Client: The target is a bacterial DUF4178 domain-containing protein: MANLVTLSCPTCGAAIRVAGNVNSLDCEHCHNHFILENQVQKIPAAEQDKLRPLVTYTHQLGQWLRVGDYEICVHEIFEEKIKNQWMVYANVEYRNQVQTTLSCRVGQWIMFDTENYSYDGVSQSQFFEDKGRPRLSERIIAPRTGVRGWLAFKKPLQAEMERLQFLTGYMSEHTVNFMLKAESTG

The starting design is a 68-residue minibinder: MTLRTYYANVRKARRDGKKLWVVQVVDVASRRLVDRLELPGFSERTRQAIRAMLRRRYGPSRVVFRQA

Modelled complex:
Amino acid sequence: MANLVTLSCPTCGAAIRVAGNVNSLDCEHCHNHFILENQVQKIPAAEQDKLRPLVTYTHQLGQWLRVGDYEICVHEIFEEKIKNQWMVYANVEYRNQVQTTLSCRVGQWIMFDTENYSYDGVSQSQFFEDKGRPRLSERIIAPRTGVRGWLAFKKPLQAEMERLQFLTGYMSEHTVNFMLKAESTG
Amino acid sequence: MTLRTYYANVRKARRDGKKLWVVQVVDVASRRLVDRLELPGFSERTRQAIRAMLRRRYGPSRVVFRQA
């Protein structure tokens, strides 16, 4: 192999050695799948979207998960109708087990439906205070501390919500999906 | 090989009953968000047009697209 090329992983910065004719690769350090830009024209458009973390968790409520520098737990996820608006609520908790601060932001959580449309959380207090569900407080989490709170997402009548996604940062350095409970009411 | 790379996340979204594209662009070296766009009214067939625009804006060999 005379044509090895060294690249830097766009997610984690690790050095990757690949043959010069490779269309895609998995980073052995962060496990993300990448399409090399110089080969993108040869890859069908539907396959270009495979550049994502391979980490998928089954729907396991109450289980603590290590995600990058975070420890997180999704305690419960459920649907509830409020004033003719279907909602999805999630109770989530962070622990910071590293020696530096971590960010807690509602924007780290994204709801997806079965058609892969994404939904950002809502922040209006009316979705939280009447239900005894303290809204997740956006803050910096000090070492050896944590935060717990609720997320709320509006669910359109015609949509079926499928998964709640957590992202560690802007680079999506680590991504996990929590599958919603199987629907028994159908 | 270049040390300056951008990560782009182009995801479809729903907000208040409307479909839109959310685009986030991150400078890999600094790990900072350098661009965020919300493009209402777009369909699936315009995803390729958004990706082409990002390649023109940030460099065709310097943008890696992330599914989410």

Where does it sit?

Consultant: The binder's first strand pairs with the target strand around S118, near the acidic D113 and D120. Its second and third strands cover the target's Y170 and M171, and its fourth lies by the target's R52. All structures and effects here are computational predictions, judged at the interface, not measurements.

Client: What about R55→K in the binder's helix? The arginine forms a salt bridge with target E37.

Consultant: Predicted binding is essentially unchanged, so the baseline stays. The pose shifts and lysine finds no steady partner, suggesting the bridge is dispensable.

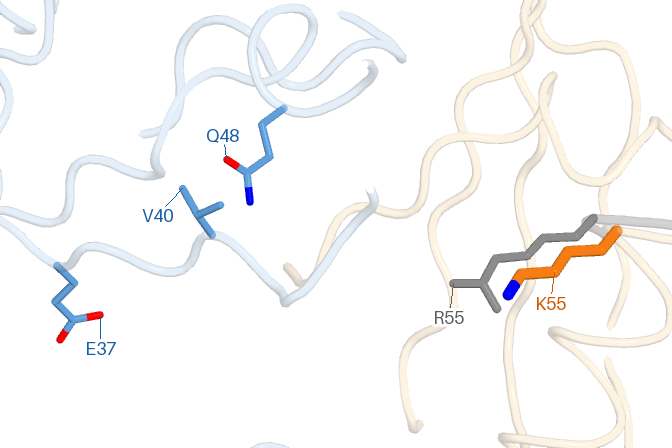
R55→K near target E37, with the old side chain gray, the new one orange and target residues blue. Throughout, dashed lines are the polar contacts of just the one model drawn; a bond that most other predictions lack is treated as absent in the text.

Client: And K12→I, L33→I and R66→Y? K12 hydrogen-bonds to the target's E115 backbone, L33 touches target Y170, and R66 touches target P53.

Consultant: Together they are predicted to impair binding severely. No reliable complex emerges, so the blame cannot be divided.

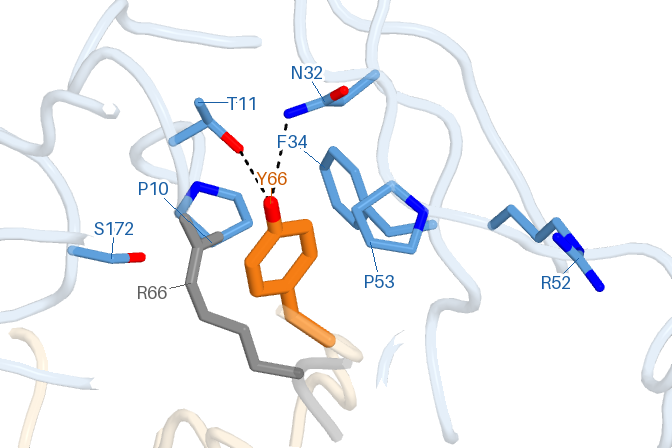
R66→Y with target R52, P53 and S172.

Client: Take N9→Q, S43→T, V64→I and Q67→E. V64 grazes target F34, Q67 touches target R52, and the others lack steady contacts.

Consultant: This design is predicted to improve binding and becomes the baseline. In a shifted pose, Q9 hydrogen-bonds to target S172, while I64 and the binder's Y7 meet target L51. T43 and E67 have no steady partners. Longer reach at 9 and 64 may help, though neither is isolated.

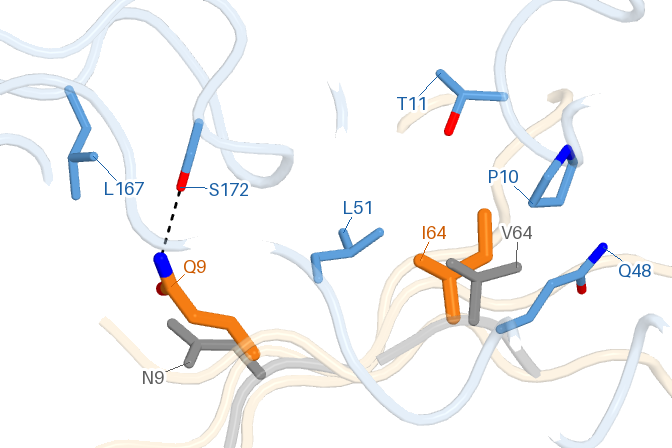
V64→I and N9→Q with target L51 and S172.

Client: What of R11→K, R51→P and R62→Y? R11 touches target I110, hydrogen-bonds to S118 and pairs with D120. R62 skims target P44, and R51 has no steady partner.

Consultant: The predictions show little difference, and the baseline stands. K11 keeps only faint contacts and target L51 loses its packing. Possibly in compensation, binder F42 reaches target Y117 and binder E38 leaves the like-charged target D120.

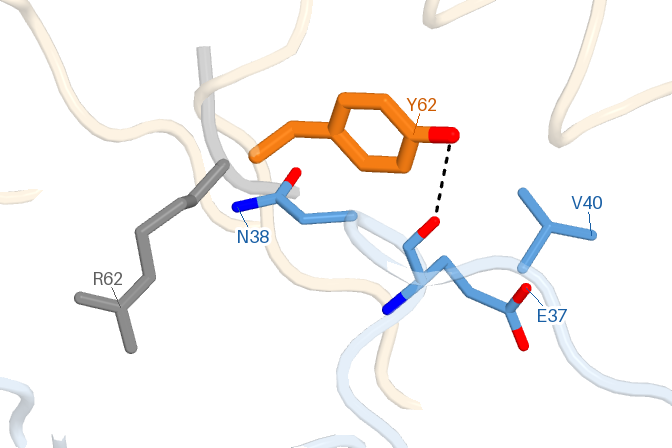
R62→Y with target E37, N38 and V40.

Client: Suppose only that lightly engaged R62 in the fourth strand changes, as R62→E.

Consultant: The charge reversal is predicted to improve binding, and we carry it forward. E62 forms a salt bridge with target K50, and the pose shifts, separating binder E38 from target D120. Both electrostatic changes plausibly contribute.

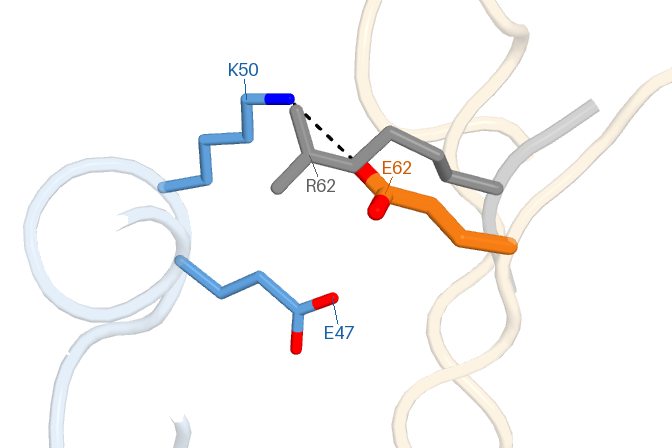
R62→E with target E47 and K50.

Client: How about K12→P? Besides bonding to the target's E115 backbone, the lysine lies against N116 and Y117 in the paired strand.

Consultant: Proline is predicted to impair binding. Backbone bonds to target S118 survive, but the E115 bond and N116 contact disappear, and binder E38 again approaches target D120. The lysine side chain itself seems to matter.

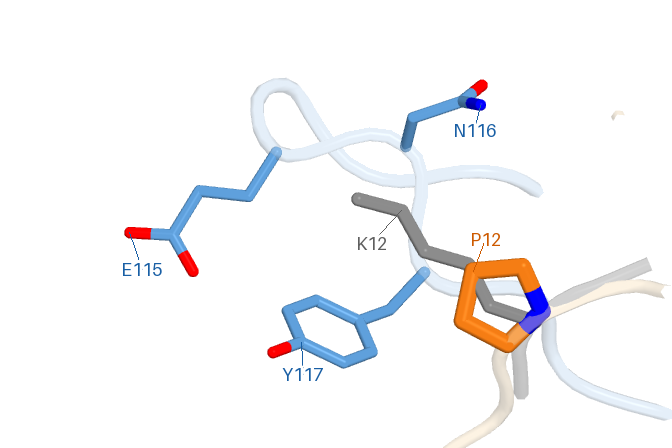
K12→P with target E115, N116 and Y117.

Client: Next come Q9→Y, R14→K, R31→D and E67→V. On the target, Q9 bonds to S172, R14 to D113, E115 and Y119, and R31 to E173. E67 has no steady contact.

Consultant: Binding is predicted to weaken. Y9 and V67 find new contacts around target L54, but K14 and D31 lose their salt bridges, as do the binder's D16 and E62 in the shifted pose. Those lost charge pairs probably outweigh the gains.

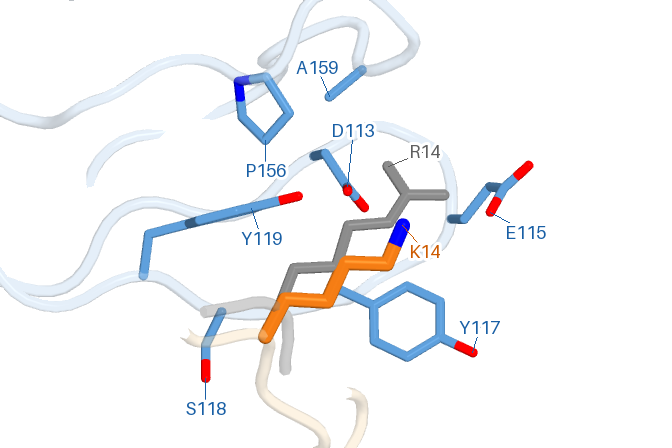
R14→K with target D113, E115 and Y119.

Client: Consider Y7→M, R11→L, R31→A and E62→Y. Y7 rests on target L51 and M171, and the other three bridge to target D120, E173 and K50.

Consultant: The set is predicted to impair binding sharply. The binder moves, with L11 against target F112 and Y62 against the target's L7. Uncharged replacements cannot keep those three salt bridges, a likely cause.

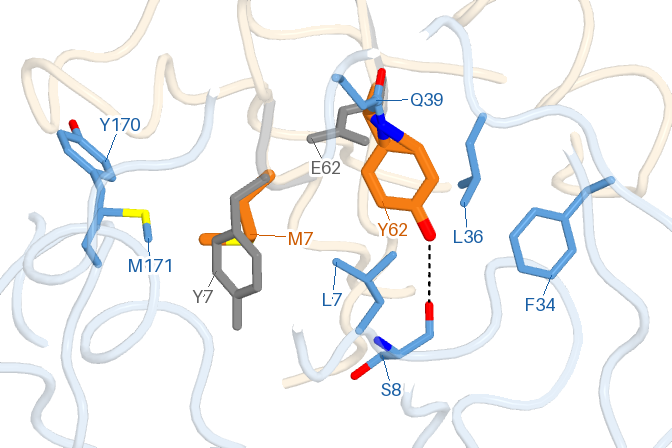
E62→Y and Y7→M with target L7, Y170 and M171.

Client: Does R15→Q matter? This first-strand arginine now only brushes target D120.

Consultant: It leaves predicted binding about level, so we keep the baseline. Glutamine brushes D120 too, suggesting this charge adds little.

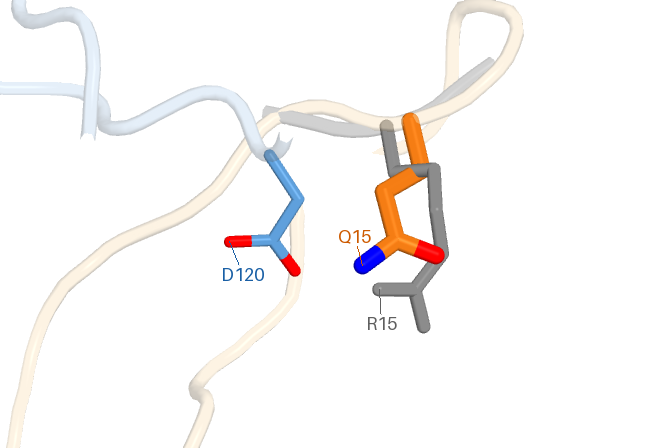
R15→Q with target D120.

Client: What about Y7→L, W21→Y and L54→A? Of these binder residues, only Y7 steadily touches the target, at L51 and M171.

Consultant: They are predicted to impair binding greatly, with no dependable placement of the binder. A change away from the interface might disturb its fold, but this design cannot identify the cause.

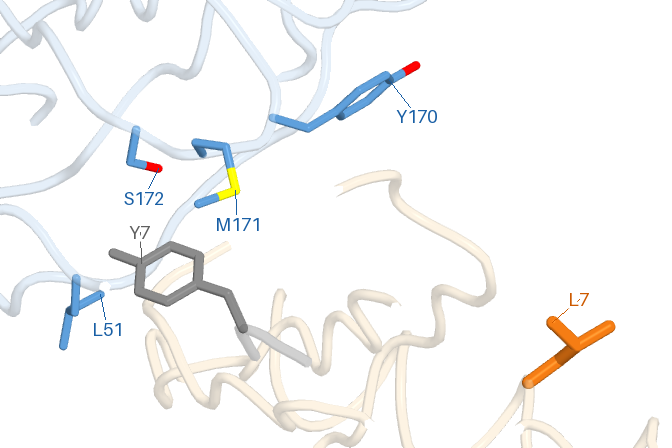
Y7→L with target L51 and M171.

Client: And T2→P, T5→H, Y7→P and E62→R? The threonines lack steady contacts, Y7 meets target L51 and M171, and E62 pairs with target K50.

Consultant: A large loss of binding is predicted, and the pose is uncertain. Proline lacks the backbone NH used in sheets and may disrupt the first strand, while arginine could repel target K50.

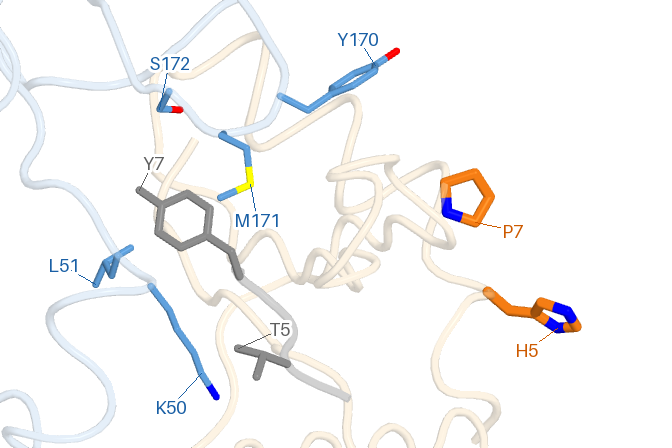
Y7→P and T5→H with target K50, L51 and M171.

Client: How do R14→I, K19→A and L33→I fare? R14 bridges to target D113 and E115, K19 hydrogen-bonds to target Y117, and L33 touches target Y170.

Consultant: They are predicted to impair binding heavily. I14 and I33 still contact the tyrosines, but the side-chain bonds at 14 and 19 vanish, and the shifted binder loses salt bridges at D16, R36 and E62. Nonpolar contact alone seems insufficient here.

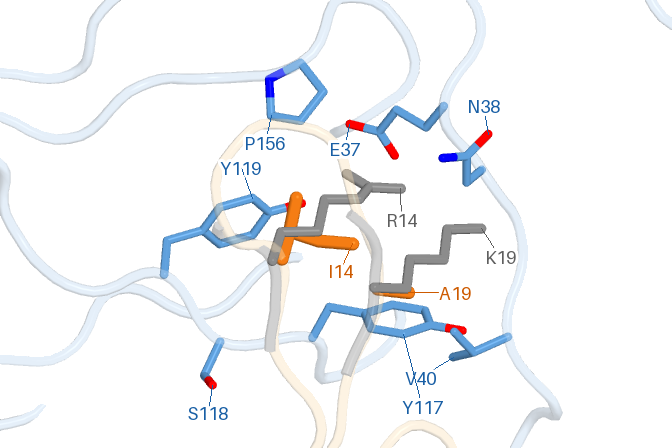
R14→I and K19→A with target Y117, S118 and Y119.

Client: Take Y7→P, E62→R and I64→T. Y7 and I64 share target L51, and E62 pairs with target K50.

Consultant: Predicted binding falls steeply, without a trustworthy pose. The earlier concerns about proline and charge apply, and threonine offers L51 less hydrophobic surface. Their shares are unresolved.

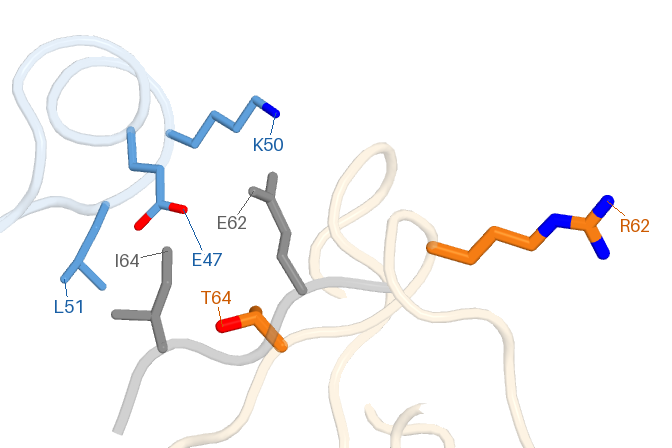
I64→T and E62→R with target E47, K50 and L51.

Client: Now Y7→L, K18→E and L54→A. Y7 contacts target L51 and M171, while the other two have no steady partners.

Consultant: This combination is predicted to improve binding and becomes the baseline. L7 keeps both hydrophobic contacts, and binder Q9 gains a hydrogen bond to the target's M171 backbone. E18 and A54 make no steady contact, so the source of the gain is unclear. The earlier design with Y7→L and L54→A had W21→Y in place of K18→E, so losing the tryptophan may have hurt, the glutamate may help, or both.

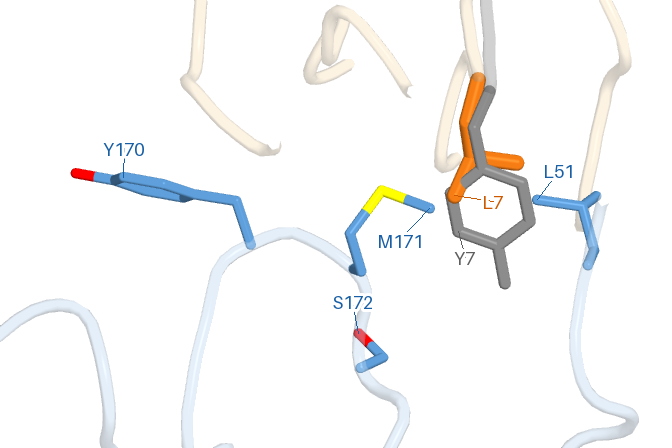
Y7→L with target L51, Y170 and M171.

Client: What about K12→M, where the lysine touches target N116 and Y117 and bonds to the E115 backbone?

Consultant: This single substitution is predicted to impair binding severely. Methionine keeps the packing and strand pairing but loses the E115 bond, as proline did, which points to lysine's amino group. The binder's E62 and R66 also lose their contacts, for no evident reason.

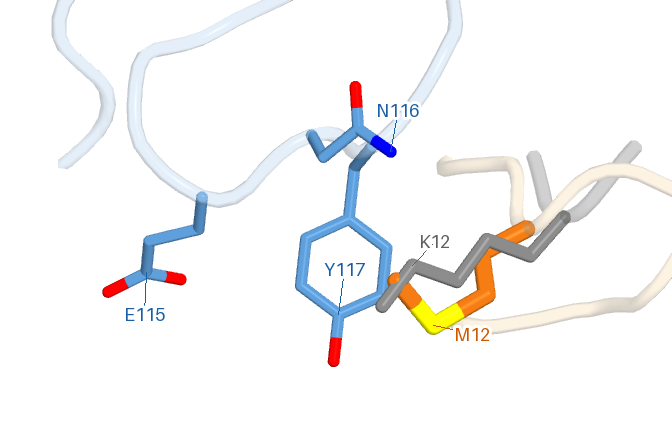
K12→M with target E115, N116 and Y117.

Client: And R11→K, R32→W and R66→K? R11 engages target I110, S118 and D120, and R32 skims target Y170. R66 bonds to the target's R52 backbone and touches its L54.

Consultant: The predicted loss of binding is large, and no convincing arrangement emerges. Lysines may not reproduce the arginines' hydrogen bonds, or tryptophan may crowd target Y170.

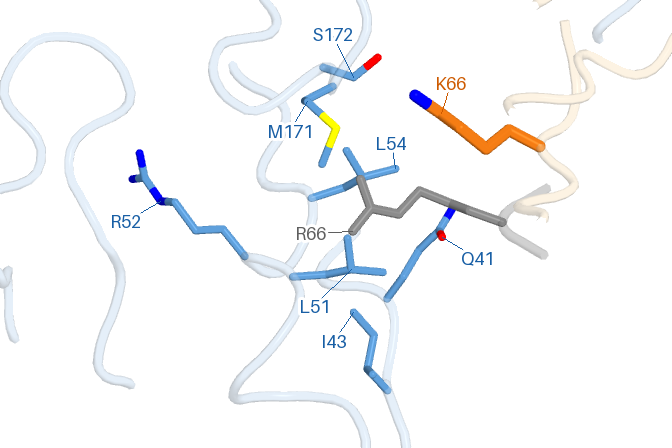
R66→K with target R52 and L54.

Client: What does R11→K do alone, at that same I110, S118 and D120 patch on the target?

Consultant: It is predicted to impair binding, though less drastically. Lysine keeps the D120 salt bridge but loses the S118 hydrogen bond and I110 contact. Arginine's broad guanidinium group apparently supplies more than charge, and the earlier neutral design containing K11 may have masked that cost.

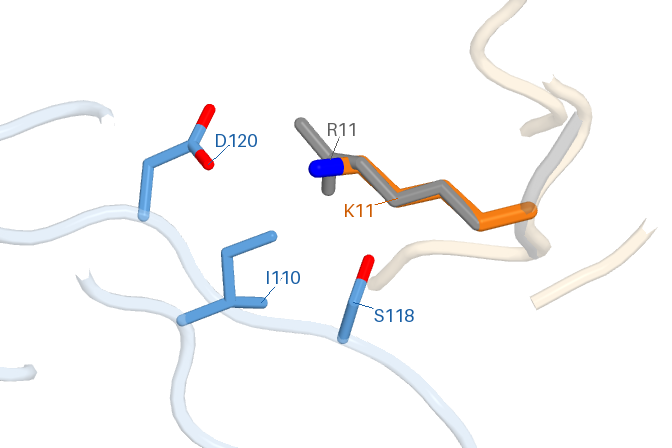
R11→K with target I110, S118 and D120.

Client: Which design is best overall?

Consultant: The one carrying Y7→L, N9→Q, K18→E, S43→T, L54→A, R62→E, V64→I and Q67→E: MTLRTYLAQVRKARRDGEKLWVVQVVDVASRRLVDRLELPGFTERTRQAIRAMARRRYGPSEVIFREA

Its modelled interface is confident, and it is predicted to bind far better than the start.

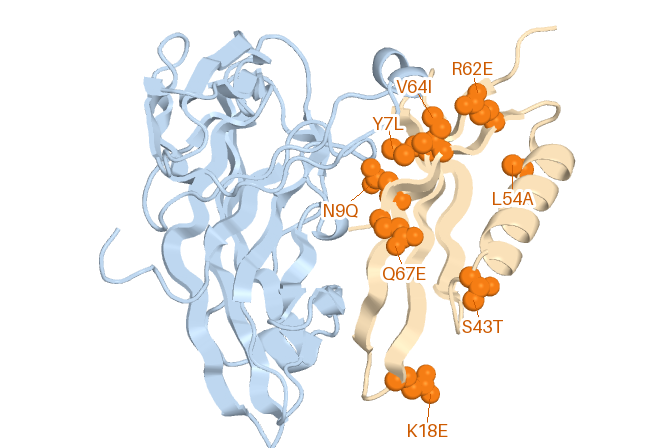
The final complex, target pale blue and binder pale orange, with substituted side chains as orange spheres.

Client: So what does this target want from a binder?

Consultant: The predictions favor a strand paired with target S118 and lined with long, basic side chains. Single substitutions support R11, reaching target S118 and D120, and K12, bonding to the target's E115 backbone. They also support glutamate at 62, opposite target K50.

Evidence from combined changes suggests keeping R14 for target D113 and E115, K19 for target Y117, and R31 for target E173. It also favors hydrophobic residues at 7 and 64 against target L51, and glutamine at 9 beside target S172. The binder's V26, V28 and L33 cover the target's Y170 and M171 patch, while its positions 15 and 55 appear tolerant.

The predictions argue against nonpolar replacements at 11, 12 and 14, lysine in place of R11, proline in the first strand, and a positive charge facing target K50.